Q: The target is LYR motif-containing protein 2 from Daphnia, with this sequence: MSSRIPKKVLTLKQFMLRQEVLNLYREVLRTAQKLDGDQKSEIIKWARSDFETHRSQTNEETIRGLLINGRQMVKELQSTIKKTM

The binder is a nanobody, which starts as: QVQLVESGGGLVQAGGSLRLSCTASGRGFRILNMAWFRQAPGKEREFLATVGWSGGSIYYMDSVKGRFTISRDKGKNTVYLQMDSLKPEDTAVYYCTAVVLGRRLRDYWGQGTQVTVSS

A model of the two together, with the target as the first chain:
């Protein structure tokens, strides 16, 4: 394996942070399940796209910031959905 | 469609203060949260702070906690970033962002405002 490893090899801390990212992504999907039709579809599409965009990120500070902002957004989304249910 | 416009950037001496503003405009949308990021030359874009639009919960990255204060004015669809005790390391383009729910869920970004802190 070559120098292309510049590198996606994760430390234990980075690996655990990526698990937090995966859990957040799953929470968005779970939240979207409470919606129907086009809105559910669009939110799932957005979440998948956002996750794919950031899946290669290894910078710990960047991941932590994305988690903080993402968790805030999910709480607001959940509140919005609860209001319309 | 939503437009975000930042203002308040500029040149300031170390130890000084600046207040950034960002106003969201458009129709048919609901803001979920707004946040500030920055990008210094040659560095990755860095998250700074976020505020939930309805709930008002606020979170900061550790690097700016205690020096920067985010706030919102829901009536004006405006988020602010009060930056105190500025350091040369804070020199960057500062971006306002919003996650917005309309027909779709979308991220919007402003064009950015330059903050330069001289020693």
């Amino acid at each position: 394996m070559s120098s292309r490893i510049p590198k996606k090899v994760l430390t234990l801390k980075q690996f655990m942070l990526r698990q937090e990212v995966l859990n957040l992504y799953r929470e968005v999907l779970r939240t979207a399940q409470k919606l129907d039709g086009d809105q559910k579809s669009e939110i799932i599409k957005w979440a998948r796209s956002d996750f794919e965009t950031h899946r290669s990120q290894t910078n710990e500070e960047t991941i932590r910031g994305l988690l903080i902002n993402g968790r805030q957004m999910v709480k607001e989304l959940q509140s919005t959905i609860k209001k319309t249910m | 469609q939503v437009q975000l416009v930042e203002s308040g950037g500029g040149l300031v001496q170390a130890g000084g203060s600046l207040r950034l503003s960002c106003t969201a405009s458009g129709r048919g949308f609901r803001i979920l949260n707004m946040a500030w990021f920055r990008q210094a030359p040659g560095k990755e874009r860095e998250f700074l702070a976020t505020v939930g639009w309805s709930g008002g919960s606020i979170y900061y990255m550790d690097s700016v906690k205690g020096r920067f204060t985010i706030s919102r004015d829901k009536g004006k669809n405006t988020v602010y970033l009060q930056m105190d005790s500025l350091k040369p390391e804070d020199t960057a383009v500062y971006y306002c962002t919003a996650v917005v729910l309309g027909r779709r869920l979308r991220d919007y970004w402003g064009q950015g405002t330059q903050v330069t802190v001289s020693s």

How does it sit?

A: It lies across the target's helices. Numbering is sequential along each chain, with no antibody scheme. In CDR1, L32 rests on the target's M73, E76 and L77, and N33 hydrogen-bonds to its N69. CDR2 hydrogen-bonds to the target's N69, Q72 and E76, while framework F47 covers its G65, I68 and N69. In CDR3, R104 forms a salt bridge with the target's E42, L105 lies against its I43 and W46, and D107 sits near its D50. Every structure and effect on binding here is computed rather than measured.

Q: The first trial makes the substitutions L32→I in CDR1 and V51→G in CDR2. Is the variant predicted to be a stronger binder?

A: No, far weaker. It has no reliable pose, so its contacts are unknown. Isoleucine branches closer to the backbone and may fit the target's M73, E76 and L77 poorly. V51 only grazes the target's Q72, but glycine could loosen the nanobody itself. Either may be responsible.

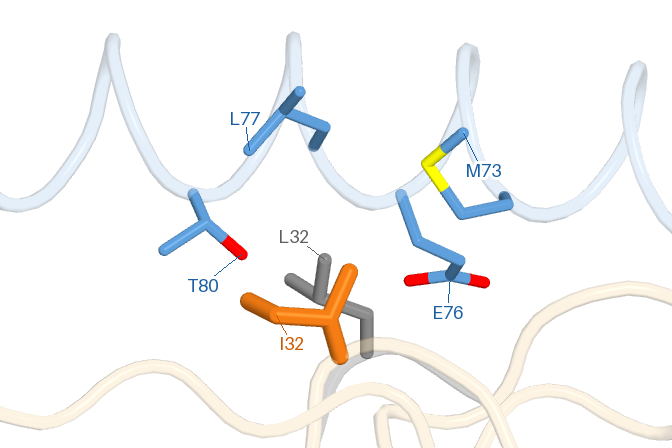
L32→I beside the target's M73, E76, L77 and T80, with the old side chain gray, the new one orange and target residues blue. Only one of the repeated predictions is pictured each time, with dashes for its possible hydrogen bonds; the discussion ignores those that don't recur across predictions.

Q: Is A35→V, in CDR1, expected to enhance or reduce affinity?

A: It is expected to reduce it. Both residues merely brush the target's N69. CDR2 gains hydrogen bonds to the target's Q72 and E76, but the binder loses contacts from N33 to M73, E44 to T62 and F47 to I68. The added bulk may nudge neighbors out of place.

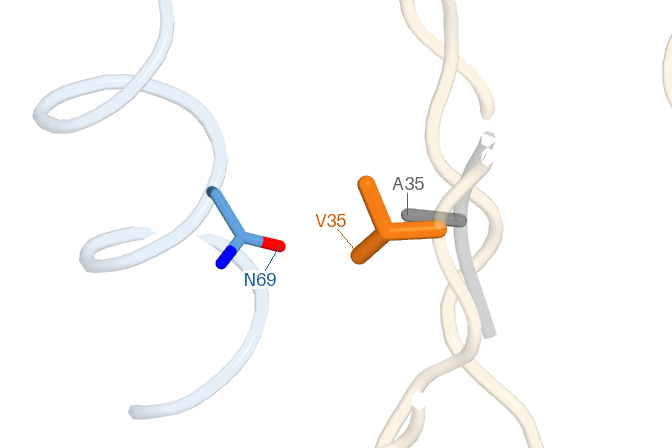
A35→V near the target's N69.

Q: Is I58→T, in CDR2, a predicted upgrade over the starting design?

A: Yes, and it becomes the best design so far. Neither side chain makes much contact with the target's Q72, though the binder's N33 now settles against that residue. Polar threonine may suit a partly exposed spot, but the contacts explain little.

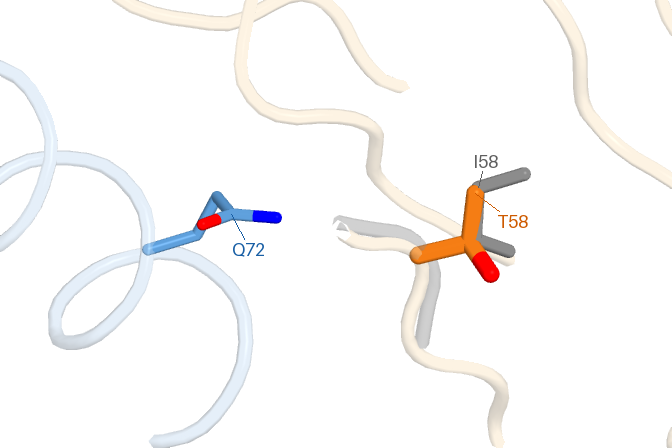
I58→T near the target's Q72.

Q: What is the modelled effect on binding of L32→V with S57→T in CDR2?

A: Negative, strongly so. Valine still meets the target's M73, E76 and L77, perhaps less snugly. Threonine keeps the backbone hydrogen bond to the target's Q72 but lacks serine's bond to K75. The binder's R30 also leaves T80 and its N33 leaves Q72, while CDR3 picks up contacts with L77 and W46. This trial cannot separate the substitutions.

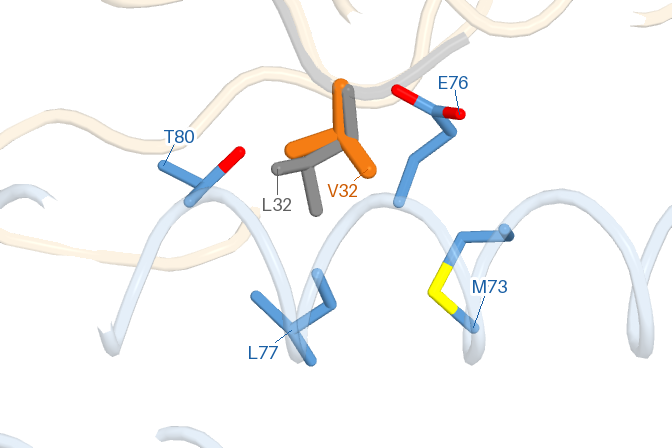
L32→V beside the target's M73, E76, L77 and T80.

Q: Suppose L32→F and, in CDR3, G102→Q were introduced. What would happen to predicted binding?

A: It would probably weaken greatly, and no dependable pose emerges. An aromatic ring may crowd leucine's site on the target's M73, E76 and L77. Alternatively, glutamine may restrict the loop where glycine skims the target's Q39.

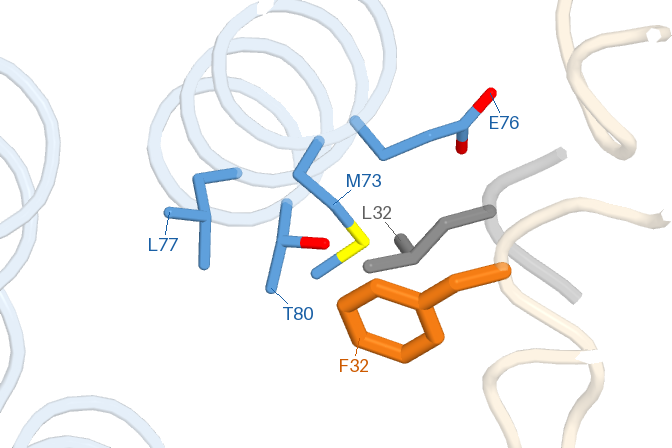
L32→F beside the target's M73, E76, L77 and T80.

Q: Is modelled binding preserved, improved or reduced after T50→M and S54→Y, both in CDR2?

A: Sharply reduced, with the binder's placement uncertain. T50 hydrogen-bonds to the target's N69 and nestles against Q72, and methionine has no hydroxyl for that bond. S54 bonds to the target's E76 and K83, where tyrosine may be too large. Neither is tested alone.

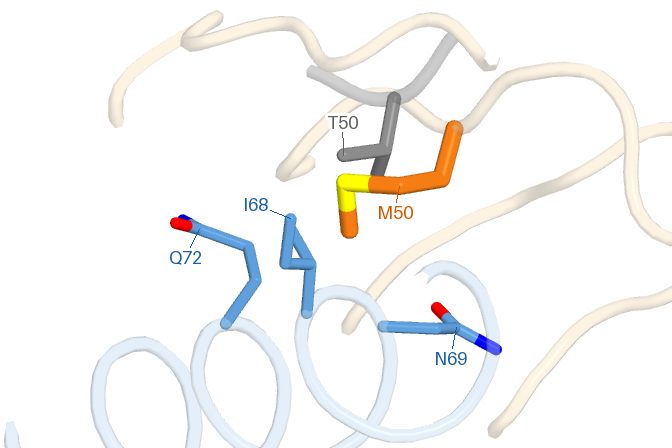
T50→M beside the target's I68, N69 and Q72.

Q: Do N33→Y in CDR1 and L105→Y in CDR3 make a stronger binder in the predictions?

A: No, a much weaker one, again without a trustworthy pose. N33 hydrogen-bonds to the target's N69 while touching Q72 and M73, and L105 fits against its I43 and W46. One or both sites may lack room for a ring.

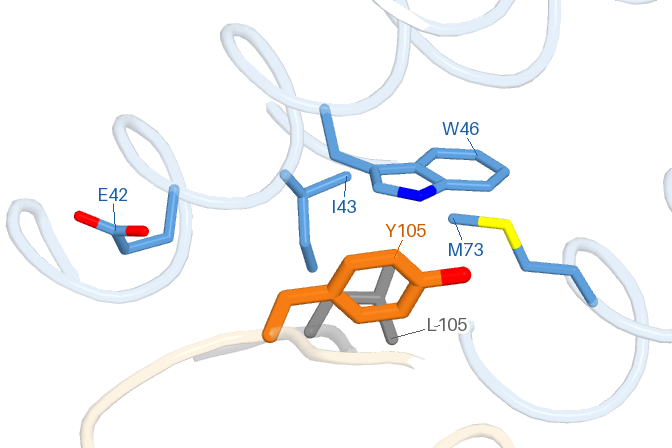
L105→Y beside the target's E42, I43, W46 and M73.

Q: Should S54→L with R104→H, in CDR3, be expected to raise or lower affinity?

A: To lower it greatly. Leucine keeps the backbone bond to the target's E76 but trades the hydrogen bond with K83 for simple contact. Histidine replaces the salt bridge to the target's E42 with a hydrogen bond. Other hydrogen bonds form, while the binder's R30 loses T80 and its S57 loses K75. The cost could come from either site.

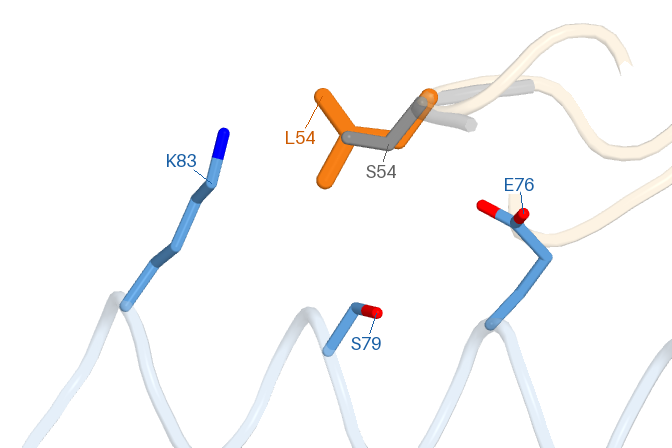
S54→L beside the target's E76, S79 and K83.

Q: Is R30→I in CDR1, together with R104→S, a computed upgrade over the best design so far?

A: Yes, and both carry forward. Isoleucine rests on the target's T80, as arginine does. Serine gives up the salt bridge and hydrogen-bonds to the backbone of the target's E42. The binder's L101 and L105 now reach L77, and the backbone of its G102 bonds to Q39. A small residue may let CDR3 sit closer, though the credit belongs to the pair. The salt bridge appears dispensable.

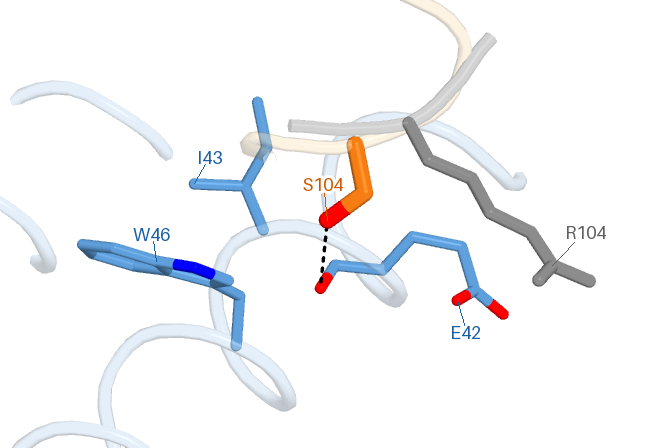
R104→S beside the target's E42, I43 and W46.

Q: How do V99→Y and D107→Q, both in CDR3, affect predicted binding?

A: Positively, giving a new best design so far. Valine touches the target's M73, whereas tyrosine spans both M73 and W46. Neutral glutamine only brushes the target's W46 and N69, but removes a negative charge near its D50. The binder's N33 gains a bond to the backbone of N69, and its L105 slips off L77. Fuller packing and less repulsion could both contribute.

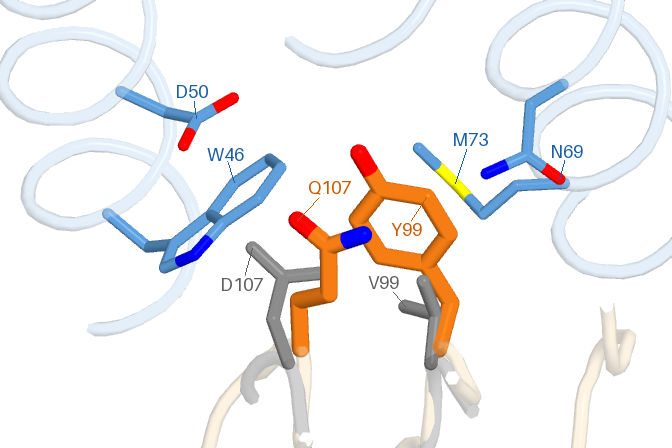
V99→Y and D107→Q among the target's W46, D50, N69 and M73.

Q: Suppose Y99→L comes next. What happens to modelled binding?

A: It probably weakens. Leucine still reaches the target's W46 and M73, but the binder's L32 and N33 lose M73, and N33 loses its bond to the backbone of N69. New contacts with the target's Q57, L66 and K75 do not compensate. The ring may help seat CDR1.

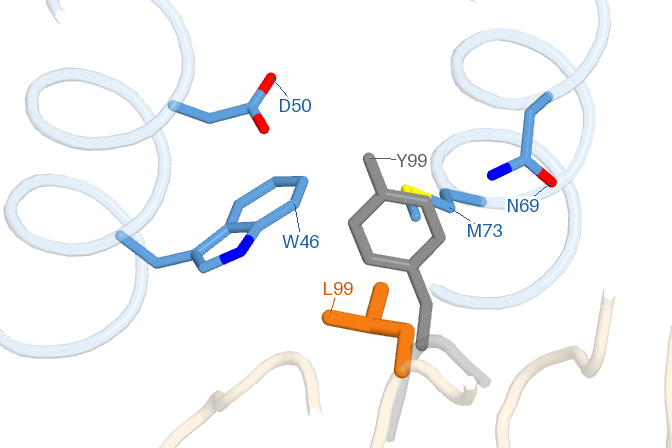
Y99→L among the target's W46, D50, N69 and M73.

Q: And with Y99→I, is predicted binding preserved, improved or reduced?

A: Reduced. Isoleucine keeps the target's M73 but misses W46, although the binder gains contacts with K75 and E42. Since leucine also falls short, hydrophobicity alone seems insufficient, and tyrosine's size and flat ring probably matter. Y99 stays.

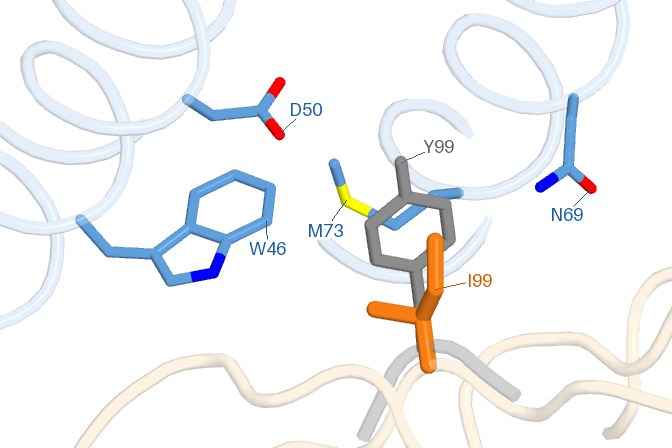
Y99→I among the target's W46, D50, N69 and M73.

Q: Is the variant with L101→T, in CDR3, a stronger binder as modelled?

A: No, far weaker. Leucine leans on the target's L77, which the shorter, polar threonine hardly reaches. The binder's S104 also loses its bond to the backbone of E42. As this is a lone substitution, it suggests that L101 is a hydrophobic anchor for the loop.

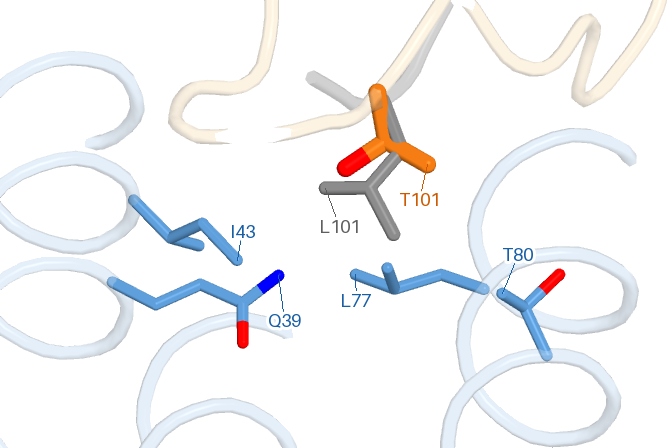
L101→T near the target's Q39, I43, L77 and T80.

Q: Is L32→F with R103→V, in CDR3, expected to enhance or reduce affinity?

A: To reduce it severely. The pose shifts, leaving phenylalanine without a lasting target contact. R103 only grazes the target's Q39 and E42, while valine lands on its V21 and H54. The binder gains contacts with E76 and W46 but loses others with T62, I68 and Q72. Every variant replacing L32 fares far worse, which points to leucine's shape, though each carries another substitution.

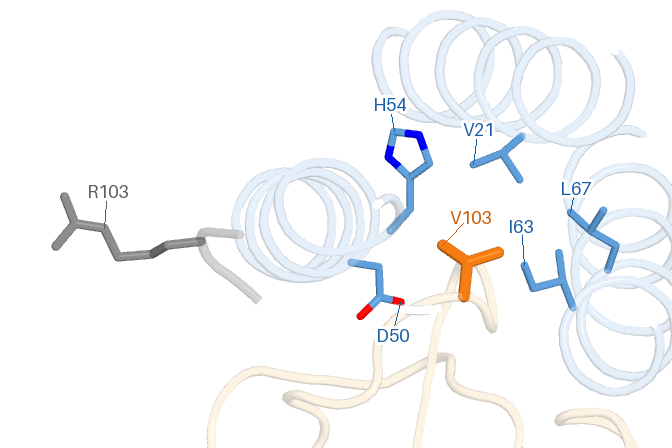
R103→V, with the old binder laid onto the new pose, near the target's V21, D50, H54, I63 and L67.

Q: Is S54→D with S104→Y a predicted upgrade over the best design so far?

A: No, a downgrade. Aspartate forms a salt bridge with the target's K83, but its charge also lies near E76, to which its backbone still bonds. Tyrosine touches the target's E42 without serine's hydrogen bond. The binder's L101 loses L77, and its Y59 loses a bond to K75. Repulsion, a displaced CDR3 or both may be the cause.

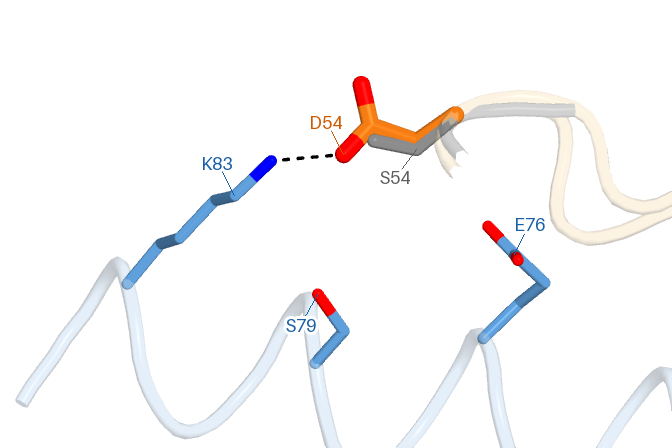
S54→D beside the target's E76, S79 and K83.

Q: What is the computed effect of G55→S, in CDR2, on binding?

A: Neutral. Serine keeps the backbone bond to the target's E76 and adds one from its side chain, while the binder's M61 loses touch with the target's E61. An exposed hydrogen bond may gain little over bonding to water. G55 stays.

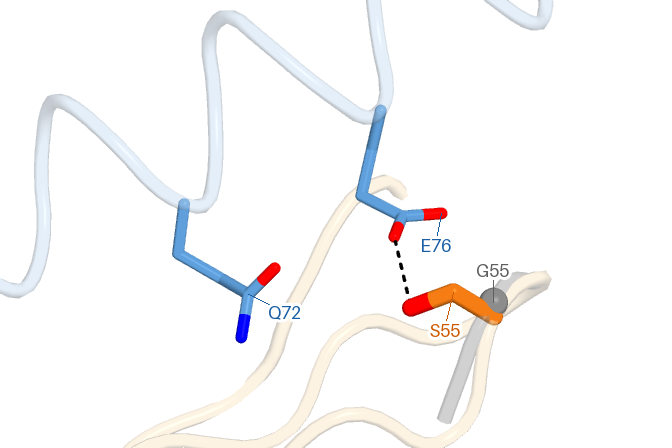
G55→S beside the target's Q72 and E76.

Q: Suppose S57→T were introduced alone. What would happen to predicted binding?

A: Probably little, so S57 stays. Both residues bond to the target's Q72 through the backbone, which leaves room for side-chain variation. That makes L32→V the likelier cause of their earlier joint loss, although the surrounding design differs.

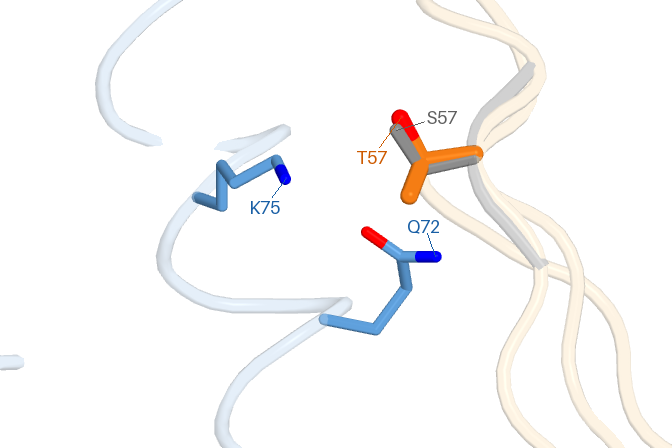
S57→T beside the target's Q72 and K75.

Q: Which design is best overall?

A: The one carrying R30→I, I58→T, V99→Y, R104→S and D107→Q. It is predicted to bind far better than the start, with a confidently modelled interface. Its sequence is: QVQLVESGGGLVQAGGSLRLSCTASGRGFIILNMAWFRQAPGKEREFLATVGWSGGSTYYMDSVKGRFTISRDKGKNTVYLQMDSLKPEDTAVYYCTAYVLGRSLRQYWGQGTQVTVSS

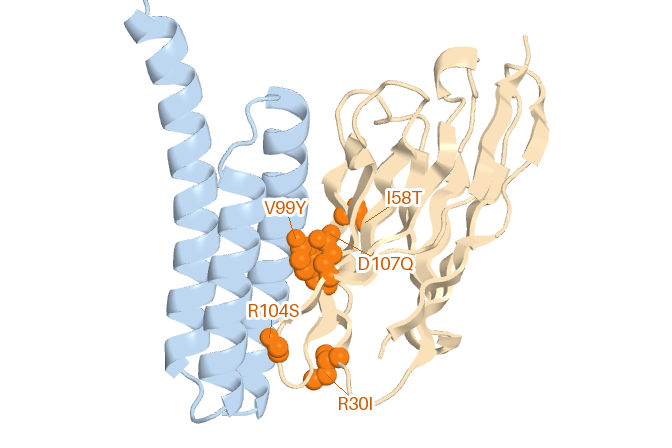
The final complex, with the target pale blue, the binder pale orange and side chains that differ from the start as orange spheres.

Q: What does this target want from a binder?

A: The predictions favor well-fitted hydrophobic side chains on the target's I43, W46, M73 and L77. On the binder, that means tyrosine at 99 and leucine at 101, the best-supported choices, and probably leucine at 32 and 105. Framework F47 covers the target's G65, I68 and N69.

Around that core they favor compact polar residues: the binder's N33 and T50 bonding to N69, its S54 to K83 and its S104 to the backbone of E42, with the CDR2 backbone holding Q72 and E76. Threonine suits binder position 58, while isoleucine at 30 and neutral glutamine at 107 have support only from paired substitutions. Positions 55 and 57 tolerate a small change.

The predictions argue against valine at binder position 35, leucine or isoleucine at 99, and threonine at 101. Less certainly, they disfavor replacing L32, adding bulk at 33, 50, 54 or 105, and placing negative charge near the target's D50 or E76.